# Antibody Fv variants against Arabidopsis MED18

The target is Mediator of RNA polymerase II transcription subunit 18 (MED18) from *Arabidopsis thaliana*.

Target sequence: MSMECVVQGIIETQHVEALEILLQGLCGVQRERLRVHELCLRSGPNLGVVSSEVRLLCDLDQPEPTWTVKHVGGAMRGAGADQISVLVRNMIESKVSKNALRMFYALGYKLDHELLKVGFAFHFQRTAHISVSVSSVNKMPKVHAIDEAVPVTPGMQIVDVTAPATSENYSEVAAAVSSFCEFLAPLVHLSKPSISTGVVPTAAAAAASLMSDGGGTTL

Starting Fv, with VH and VL each numbered sequentially: VH: QVQLVQSGAEVKKPGASVKVSCKASGYTFKSYAMNWMRQAPGQGLEWMGFINADTGYPKYADKFQGRVTFTLDTSISTAYMELSRLRSDDTAVYYCARDDFQSEYFDYWGQGTLVTVSS VL: DVVMTQSPLSLPVTLGQPASISCRSSQSLVFEDGNTYLHWYLQKPGQSPQLLIYKVSNRDSGVPDRFSGSGSGTDFTLKISRVEAEDVGVYYCMQSIEVPYTFGQGTKLEIK

Predicted complex (target, then binder):
Amino acid sequence: MSMECVVQGIIETQHVEALEILLQGLCGVQRERLRVHELCLRSGPNLGVVSSEVRLLCDLDQPEPTWTVKHVGGAMRGAGADQISVLVRNMIESKVSKNALRMFYALGYKLDHELLKVGFAFHFQRTAHISVSVSSVNKMPKVHAIDEAVPVTPGMQIVDVTAPATSENYSEVAAAVSSFCEFLAPLVHLSKPSISTGVVPTAAAAAASLMSDGGGTTL
Amino acid sequence: QVQLVQSGAEVKKPGASVKVSCKASGYTFKSYAMNWMRQAPGQGLEWMGFINADTGYPKYADKFQGRVTFTLDTSISTAYMELSRLRSDDTAVYYCARDDFQSEYFDYWGQGTLVTVSS
Amino acid sequence: DVVMTQSPLSLPVTLGQPASISCRSSQSLVFEDGNTYLHWYLQKPGQSPQLLIYKVSNRDSGVPDRFSGSGSGTDFTLKISRVEAEDVGVYYCMQSIEVPYTFGQGTKLEIK
Repeated sequence: MSMECVVQGIIETQHVEALEILLQGLCGVQRERLRVHELCLRSGPNLGVVSSEVRLLCDLDQPEPTWTVKHVGGAMRGAGADQISVLVRNMIESKVSKNALRMFYALGYKLDHELLKVGFAFHFQRTAHISVSVSSVNKMPKVHAIDEAVPVTPGMQIVDVTAPATSENYSEVAAAVSSFCEFLAPLVHLSKPSISTGVVPTAAAAAASLMSDGGGTTL
Repeated sequence: QVQLVQSGAEVKKPGASVKVSCKASGYTFKSYAMNWMRQAPGQGLEWMGFINADTGYPKYADKFQGRVTFTLDTSISTAYMELSRLRSDDTAVYYCARDDFQSEYFDYWGQGTLVTVSS
Repeated sequence: DVVMTQSPLSLPVTLGQPASISCRSSQSLVFEDGNTYLHWYLQKPGQSPQLLIYKVSNRDSGVPDRFSGSGSGTDFTLKISRVEAEDVGVYYCMQSIEVPYTFGQGTKLEIK
């Protein structure tokens, strides 16, 4: 059973360089550039919760763009989540061809929204594979108009920390993520996102999610 | 194939303790939670709490907090429920049941253990 | 605590007749993931409970399709399209939206 552990935070753009230096010190030189077109798709016949069900990710930082489908499923609840400080959820990720979008449309899916994420990532191999990304989130004024993308929240960037897990090891992976986040705490506060932020279209939505983890306040 | 086998019936006096075992087979023990319920004679079901078989962390219903302890022996895929300071109204059938961490429904149940508390 | 209320508490039926059991919760059982955490169990005479329906309308493996669940929010229904002798027992709804998990009082189904 494929899962992931997730925490998120927000950092001001002026502090990103300091965070990058810290991450380089922790990981070495495996910095990766990010330029990803993200398409969030919902099932057409049953239009309900914006689909954390399917995301198509197009990596634009390659000579030929590569496509990934990410299906984000149910989060751990009850006993599984008890005293766990990160979000643990089902997640399946697969490499796909560029025809995947057409296939999902033929199956009745509809484009809910799209984003362009621009920034960088680091990958750490420890007790778990931990990925950290720092990116600006941008929206397109016209469908698929990547060249016209504009920042959703100028001056702020999103920090995502994720690690793959299974139903058999998720508590060890969650502990590893929590320990890792303590090294970043001087520069960024990382906490479990709400399930509704499986789609994070704005820094304001991310900020609302982060604020709610301390008091349950809806913004 | 999935099986939860509980220990046998017990007769106890008020003030004593009882420890019920639940041996699991046919699945990966650490991938599920173990829940404990009880059912007094002629009555409905009452949830007592759960233990996460991966983390070992228990959670108890407030009614039982301070009297119940859940433990595990993962080497033999077995969960235990111990209830102390027994009273006559603790007479019930005690059940273990697993859940899959996400859906929080009980897909397999043990056969039940009758605990009788009488003076 | 979430209070679960079943009706009727006693349900005598004629073999082959349909049956319907109601369950009402004191608060919404819908979680932010879009799922509704309401489940149905059957306890046959002398047996431990067994899962019938999870998350309102999903039949557990091996449960006959004459059993169906429906409802939303706070009001839920279990239906049996044609009652058979093996359906005798006590039916419980349960919520798992929050701890403590709570059960309805039970509905005893009997053949007349």

All structures and outcomes here come from computational prediction, and none has been measured in an assay.

## VH Q102G

Changing VH Gln102 in CDR-H3 to glycine is predicted to be tolerated, and the starting Fv remains the parent sequence. The glutamine lies against target Ala75 and Met76 and hydrogen-bonds to Asn90 and the Gly74 backbone, whereas glycine only grazes target Arg77. New contacts from VH Pro58 and Lys59 to target Gln83 and Asp82 may offset the loss.

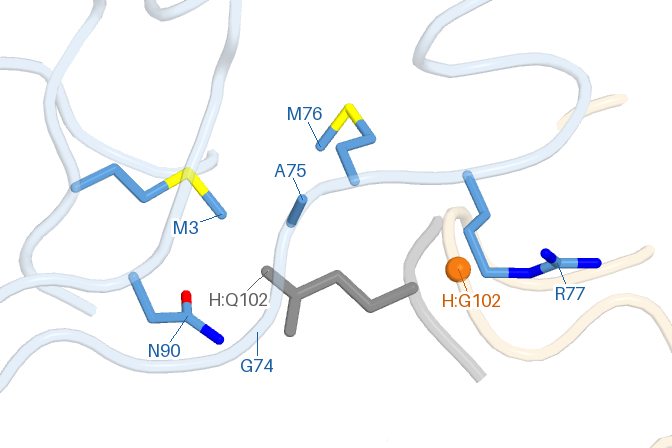
VH Q102G, with the old side chain in gray, the new residue in orange and target residues, including Gly74 to Arg77 and Asn90, in blue. The close-ups each come from a single predicted structure, whose polar contacts are dashed; only those that persist from model to model count as bonds in the text.

## VH Q102Y

With VH Q102Y, computed binding goes up, and this candidate becomes the parent sequence. Tyrosine gives up the hydrogen bond to target Gly74 but keeps the one to Asn90, while resting against Met3, Gly74, Ala75, Met76 and Asn90. Its broad ring probably covers this patch more fully than glutamine can.

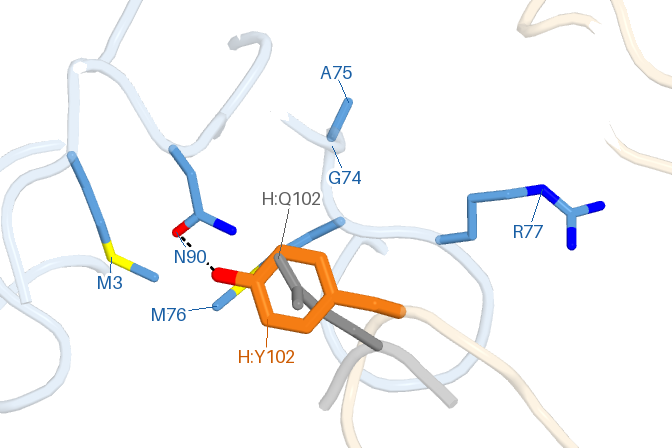
VH Q102Y beside target Met3, Gly74 to Arg77 and Asn90.

## VH F101D and VL E32W

The candidate combining VH F101D in CDR-H3 with VL E32W in CDR-L1 scores far below the parent sequence and is dropped. Previously, VH Phe101 sits against target Met76, Ala79, Gly80 and Tyr170, and VL Glu32 contacts target Ser194 and Ile195. The altered Fv cannot be placed reliably. A carboxylate may suit the largely nonpolar surroundings of Phe101 poorly, but the tryptophan could also contribute.

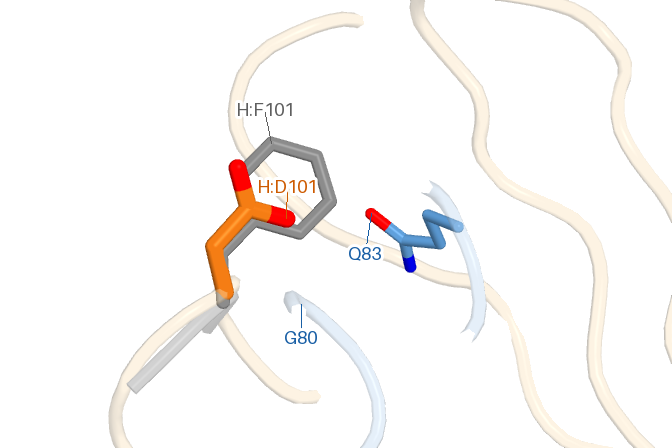
VH F101D near target Gly80 and Gln83, with the old binder laid onto the new pose.

## VL F31L/T36H/I97N

Computed binding holds level with VL F31L/T36H/I97N, which is not carried forward. In CDR-L1, Leu31 only brushes target Arg77, where phenylalanine packed, and neither residue at position 36 has a steady target contact. In CDR-L3, Asn97 preserves the main-chain hydrogen bond to Arg77. Added contacts from VH to target Glu168 and Ser171 may balance the thinner VL interface.

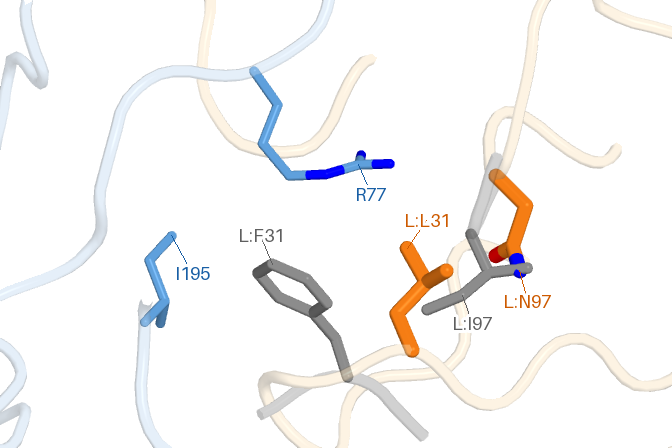
VL F31L/I97N with target Arg77 and Ile195.

## VH F101E and VL I97Y

Together, VH F101E and VL I97Y are predicted to be severely damaging, so the parent sequence stands. No dependable arrangement of the complex emerges to show what becomes of the Phe101 contacts or the bond from VL position 97 to target Arg77. A second large fall with an acid at VH position 101 suggests that negative charge is unwelcome there, although neither candidate isolates that change.

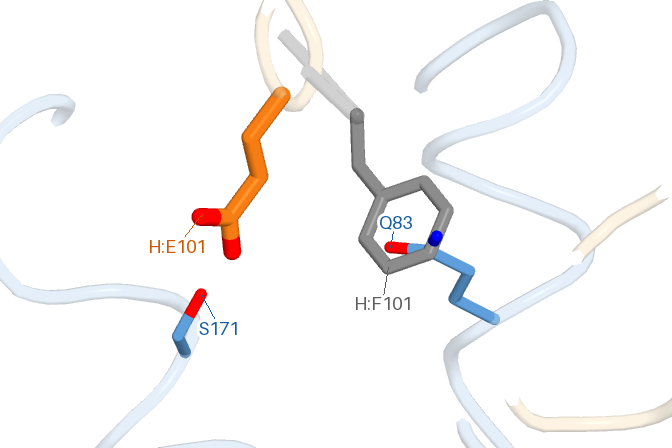
VH F101E near target Gln83 and Ser171, with the old binder superimposed on the new pose.

## VH F50W and VL F31Y/I97T

Combining VH F50W in CDR-H2 with VL F31Y/I97T is predicted to be advantageous, and all three changes enter the parent sequence. Each residue keeps its partners: VH Trp50 lies on target Gly78, Ala79 and Asp82, VL Tyr31 leans on target Arg77, and the VL Thr97 backbone bonds to that arginine. The larger indole may cover its patch better, but the contacts do not reveal which change matters.

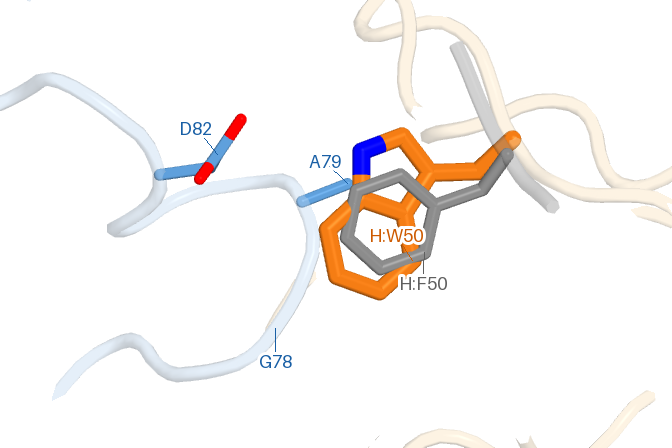
VH F50W beside target Gly78, Ala79 and Asp82.

## VH E104Y

Computed binding goes down sharply with VH E104Y in CDR-H3, and the change is discarded. Glu104 forms a salt bridge with target Arg77 and a hydrogen bond to the Gly78 backbone. Tyrosine loses both, bonding instead to the Ala75 and Arg77 backbones. VH Tyr102 also loses its hydrogen bond to target Asn90, suggesting that the bulky ring disturbs how the loop sits.

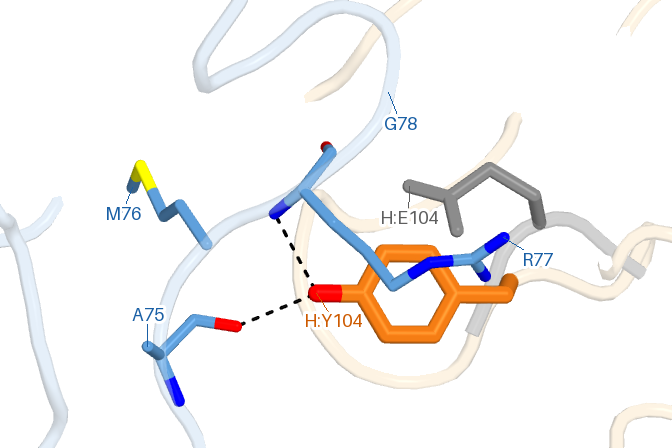
VH E104Y with target Ala75 to Gly78.

## VL T97P

VL T97P probably scores below the parent sequence and is not kept. Threonine hydrogen-bonds through its backbone to target Arg77, which proline scarcely reaches. The constrained proline ring may bend CDR-L3 away from the geometry this bond requires.

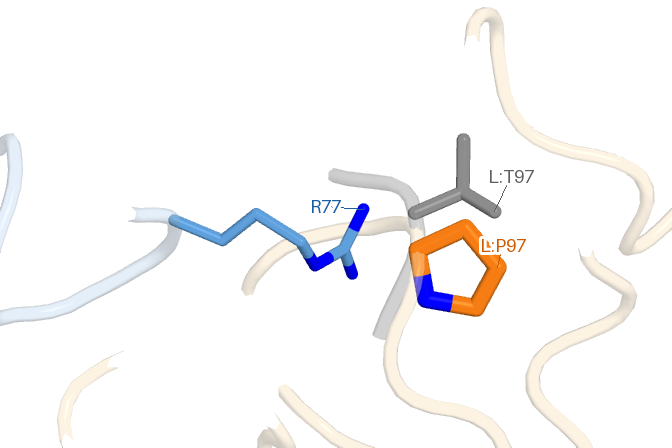
VL T97P beside target Arg77.

## VH E104T

VH E104T scores slightly above the parent sequence and is carried forward. Threonine touches and hydrogen-bonds to target Arg77, without glutamate's salt bridge or its contacts to Gly78. The charge therefore appears dispensable, and the tyrosine result more likely reflects excess bulk.

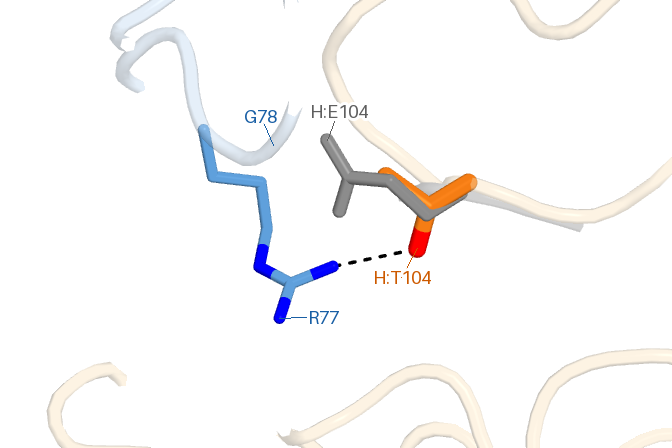
VH E104T with target Arg77 and Gly78.

## VH Y102N

The change VH Y102N is predicted to be damaging, so tyrosine stays. Asparagine hydrogen-bonds to the backbones of target Gly74 and Ala75 but gives up the ring's packing across Gly74 to Met76 and its bond to Asn90. Polar contacts from a small side chain seem a poor substitute for that coverage.

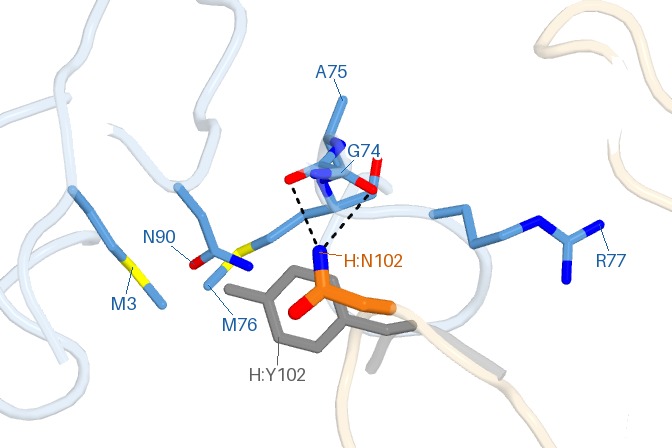
VH Y102N among target Met3, Gly74 to Arg77 and Asn90.

## VL S96E

VL S96E in CDR-L3 leaves computed binding about the same, and serine is retained. Both residues bond to target Arg77 through the main chain, which may explain why the side chain matters little. Nearby, VH Ser103 gains hydrogen bonding to that arginine as VH Thr104 loses it.

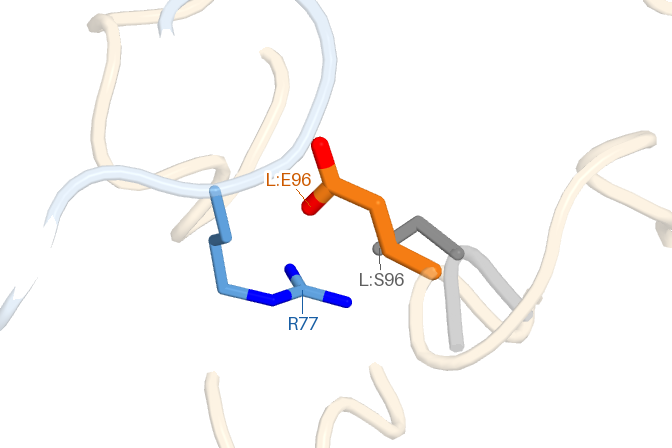
VL S96E next to target Arg77.

## VH D54H

Computed binding goes up slightly with VH D54H in CDR-H2, giving a new parent sequence. Like aspartate, histidine touches target Tyr170 and hydrogen-bonds to Ser171. It also meets Glu168 and Asn169 and bonds to the Ser167 backbone, and this wider footprint plausibly supplies the small gain.

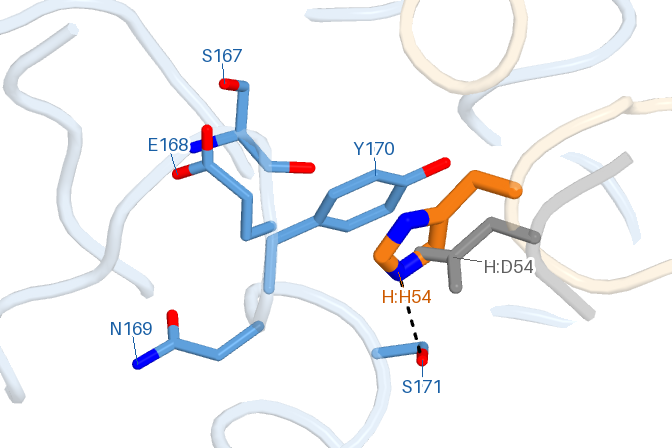
VH D54H alongside target Ser167 to Ser171.

## VL D33V

VL D33V in CDR-L1 is predicted to be tolerated but is not adopted. Aspartate contacts target Ile195 and shares a backbone hydrogen bond with Gly198. Valine instead meets target Thr218, while VL Gly34 bonds to target Leu219, so one set of peripheral contacts seems to replace another.

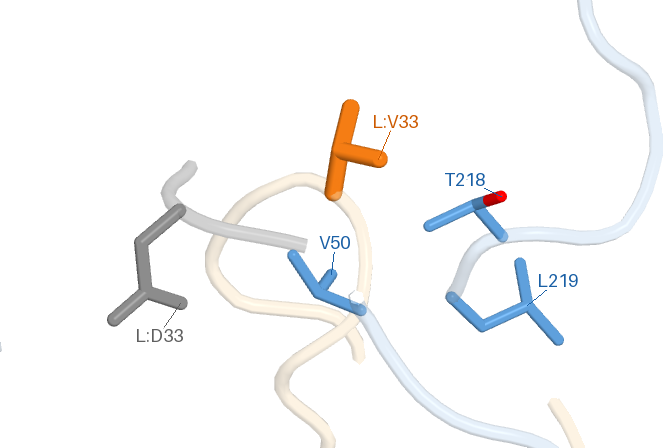
VL D33V with target Val50, Thr218 and Leu219, the old binder overlaid on the new pose.

## VH H54A/F101W and VL S96V

The candidate carrying VH H54A/F101W and VL S96V scores level with the parent sequence, which is retained. VH Ala54 loses nearly all of the histidine's contacts. VH Trp101 keeps target Met76, Gly80 and the backbone bond with Arg77, and exchanges Ala79 for Met3, Ser167 and Tyr170. VL Val96 preserves its main-chain bond to Arg77. Gains and losses may cancel, or each change may be nearly neutral.

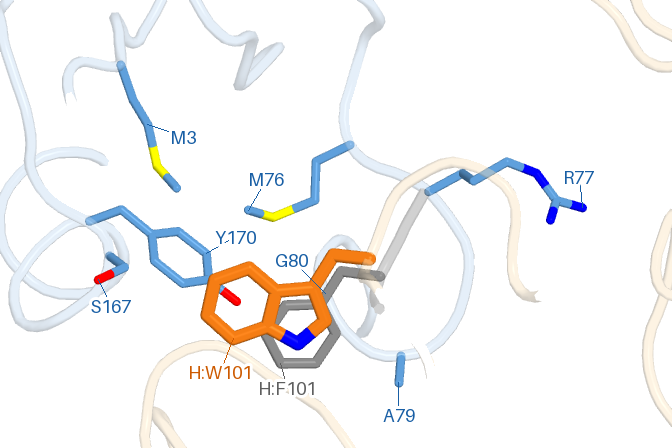
VH F101W among target Met3, Met76, Arg77, Ala79, Gly80, Ser167 and Tyr170.

## VH F50W/D54H/Q102Y/E104T and VL F31Y/I97T

The best design overall carries these six changes. It scores far above the starting Fv, and its interface is predicted with confidence.

Final Fv: VH: QVQLVQSGAEVKKPGASVKVSCKASGYTFKSYAMNWMRQAPGQGLEWMGWINAHTGYPKYADKFQGRVTFTLDTSISTAYMELSRLRSDDTAVYYCARDDFYSTYFDYWGQGTLVTVSS VL: DVVMTQSPLSLPVTLGQPASISCRSSQSLVYEDGNTYLHWYLQKPGQSPQLLIYKVSNRDSGVPDRFSGSGSGTDFTLKISRVEAEDVGVYYCMQSTEVPYTFGQGTKLEIK

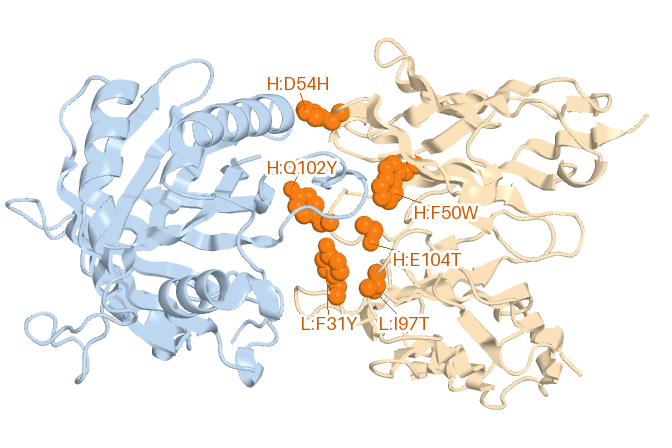
The final complex, with MED18 in pale blue, the Fv in pale orange and side chains that differ from the start as orange spheres.

The predictions favor aromatic cover over target Gly74 to Asp82, a stretch whose glycines and alanines probably let rings approach closely. Tyrosine at VH 102, which also bonds to target Asn90, has the clearest support. Phenylalanine or tryptophan at VH 101 and tryptophan at VH 50 are supported only by combined changes. Against target Ser167 to Ser171, histidine at VH 54 is slightly preferred to aspartate.

Target Arg77 is the other focus. The favored arrangement surrounds it with a small polar residue at VH 104, tyrosines at VL 31 and 37, and the backbones of VL 96 and 97, where several side chains are accepted. The predictions argue against a bulky ring at VH 104 and against trading VH Tyr102 for a smaller amide. With less certainty, they also disfavor acids at VH 101 and proline at VL 97.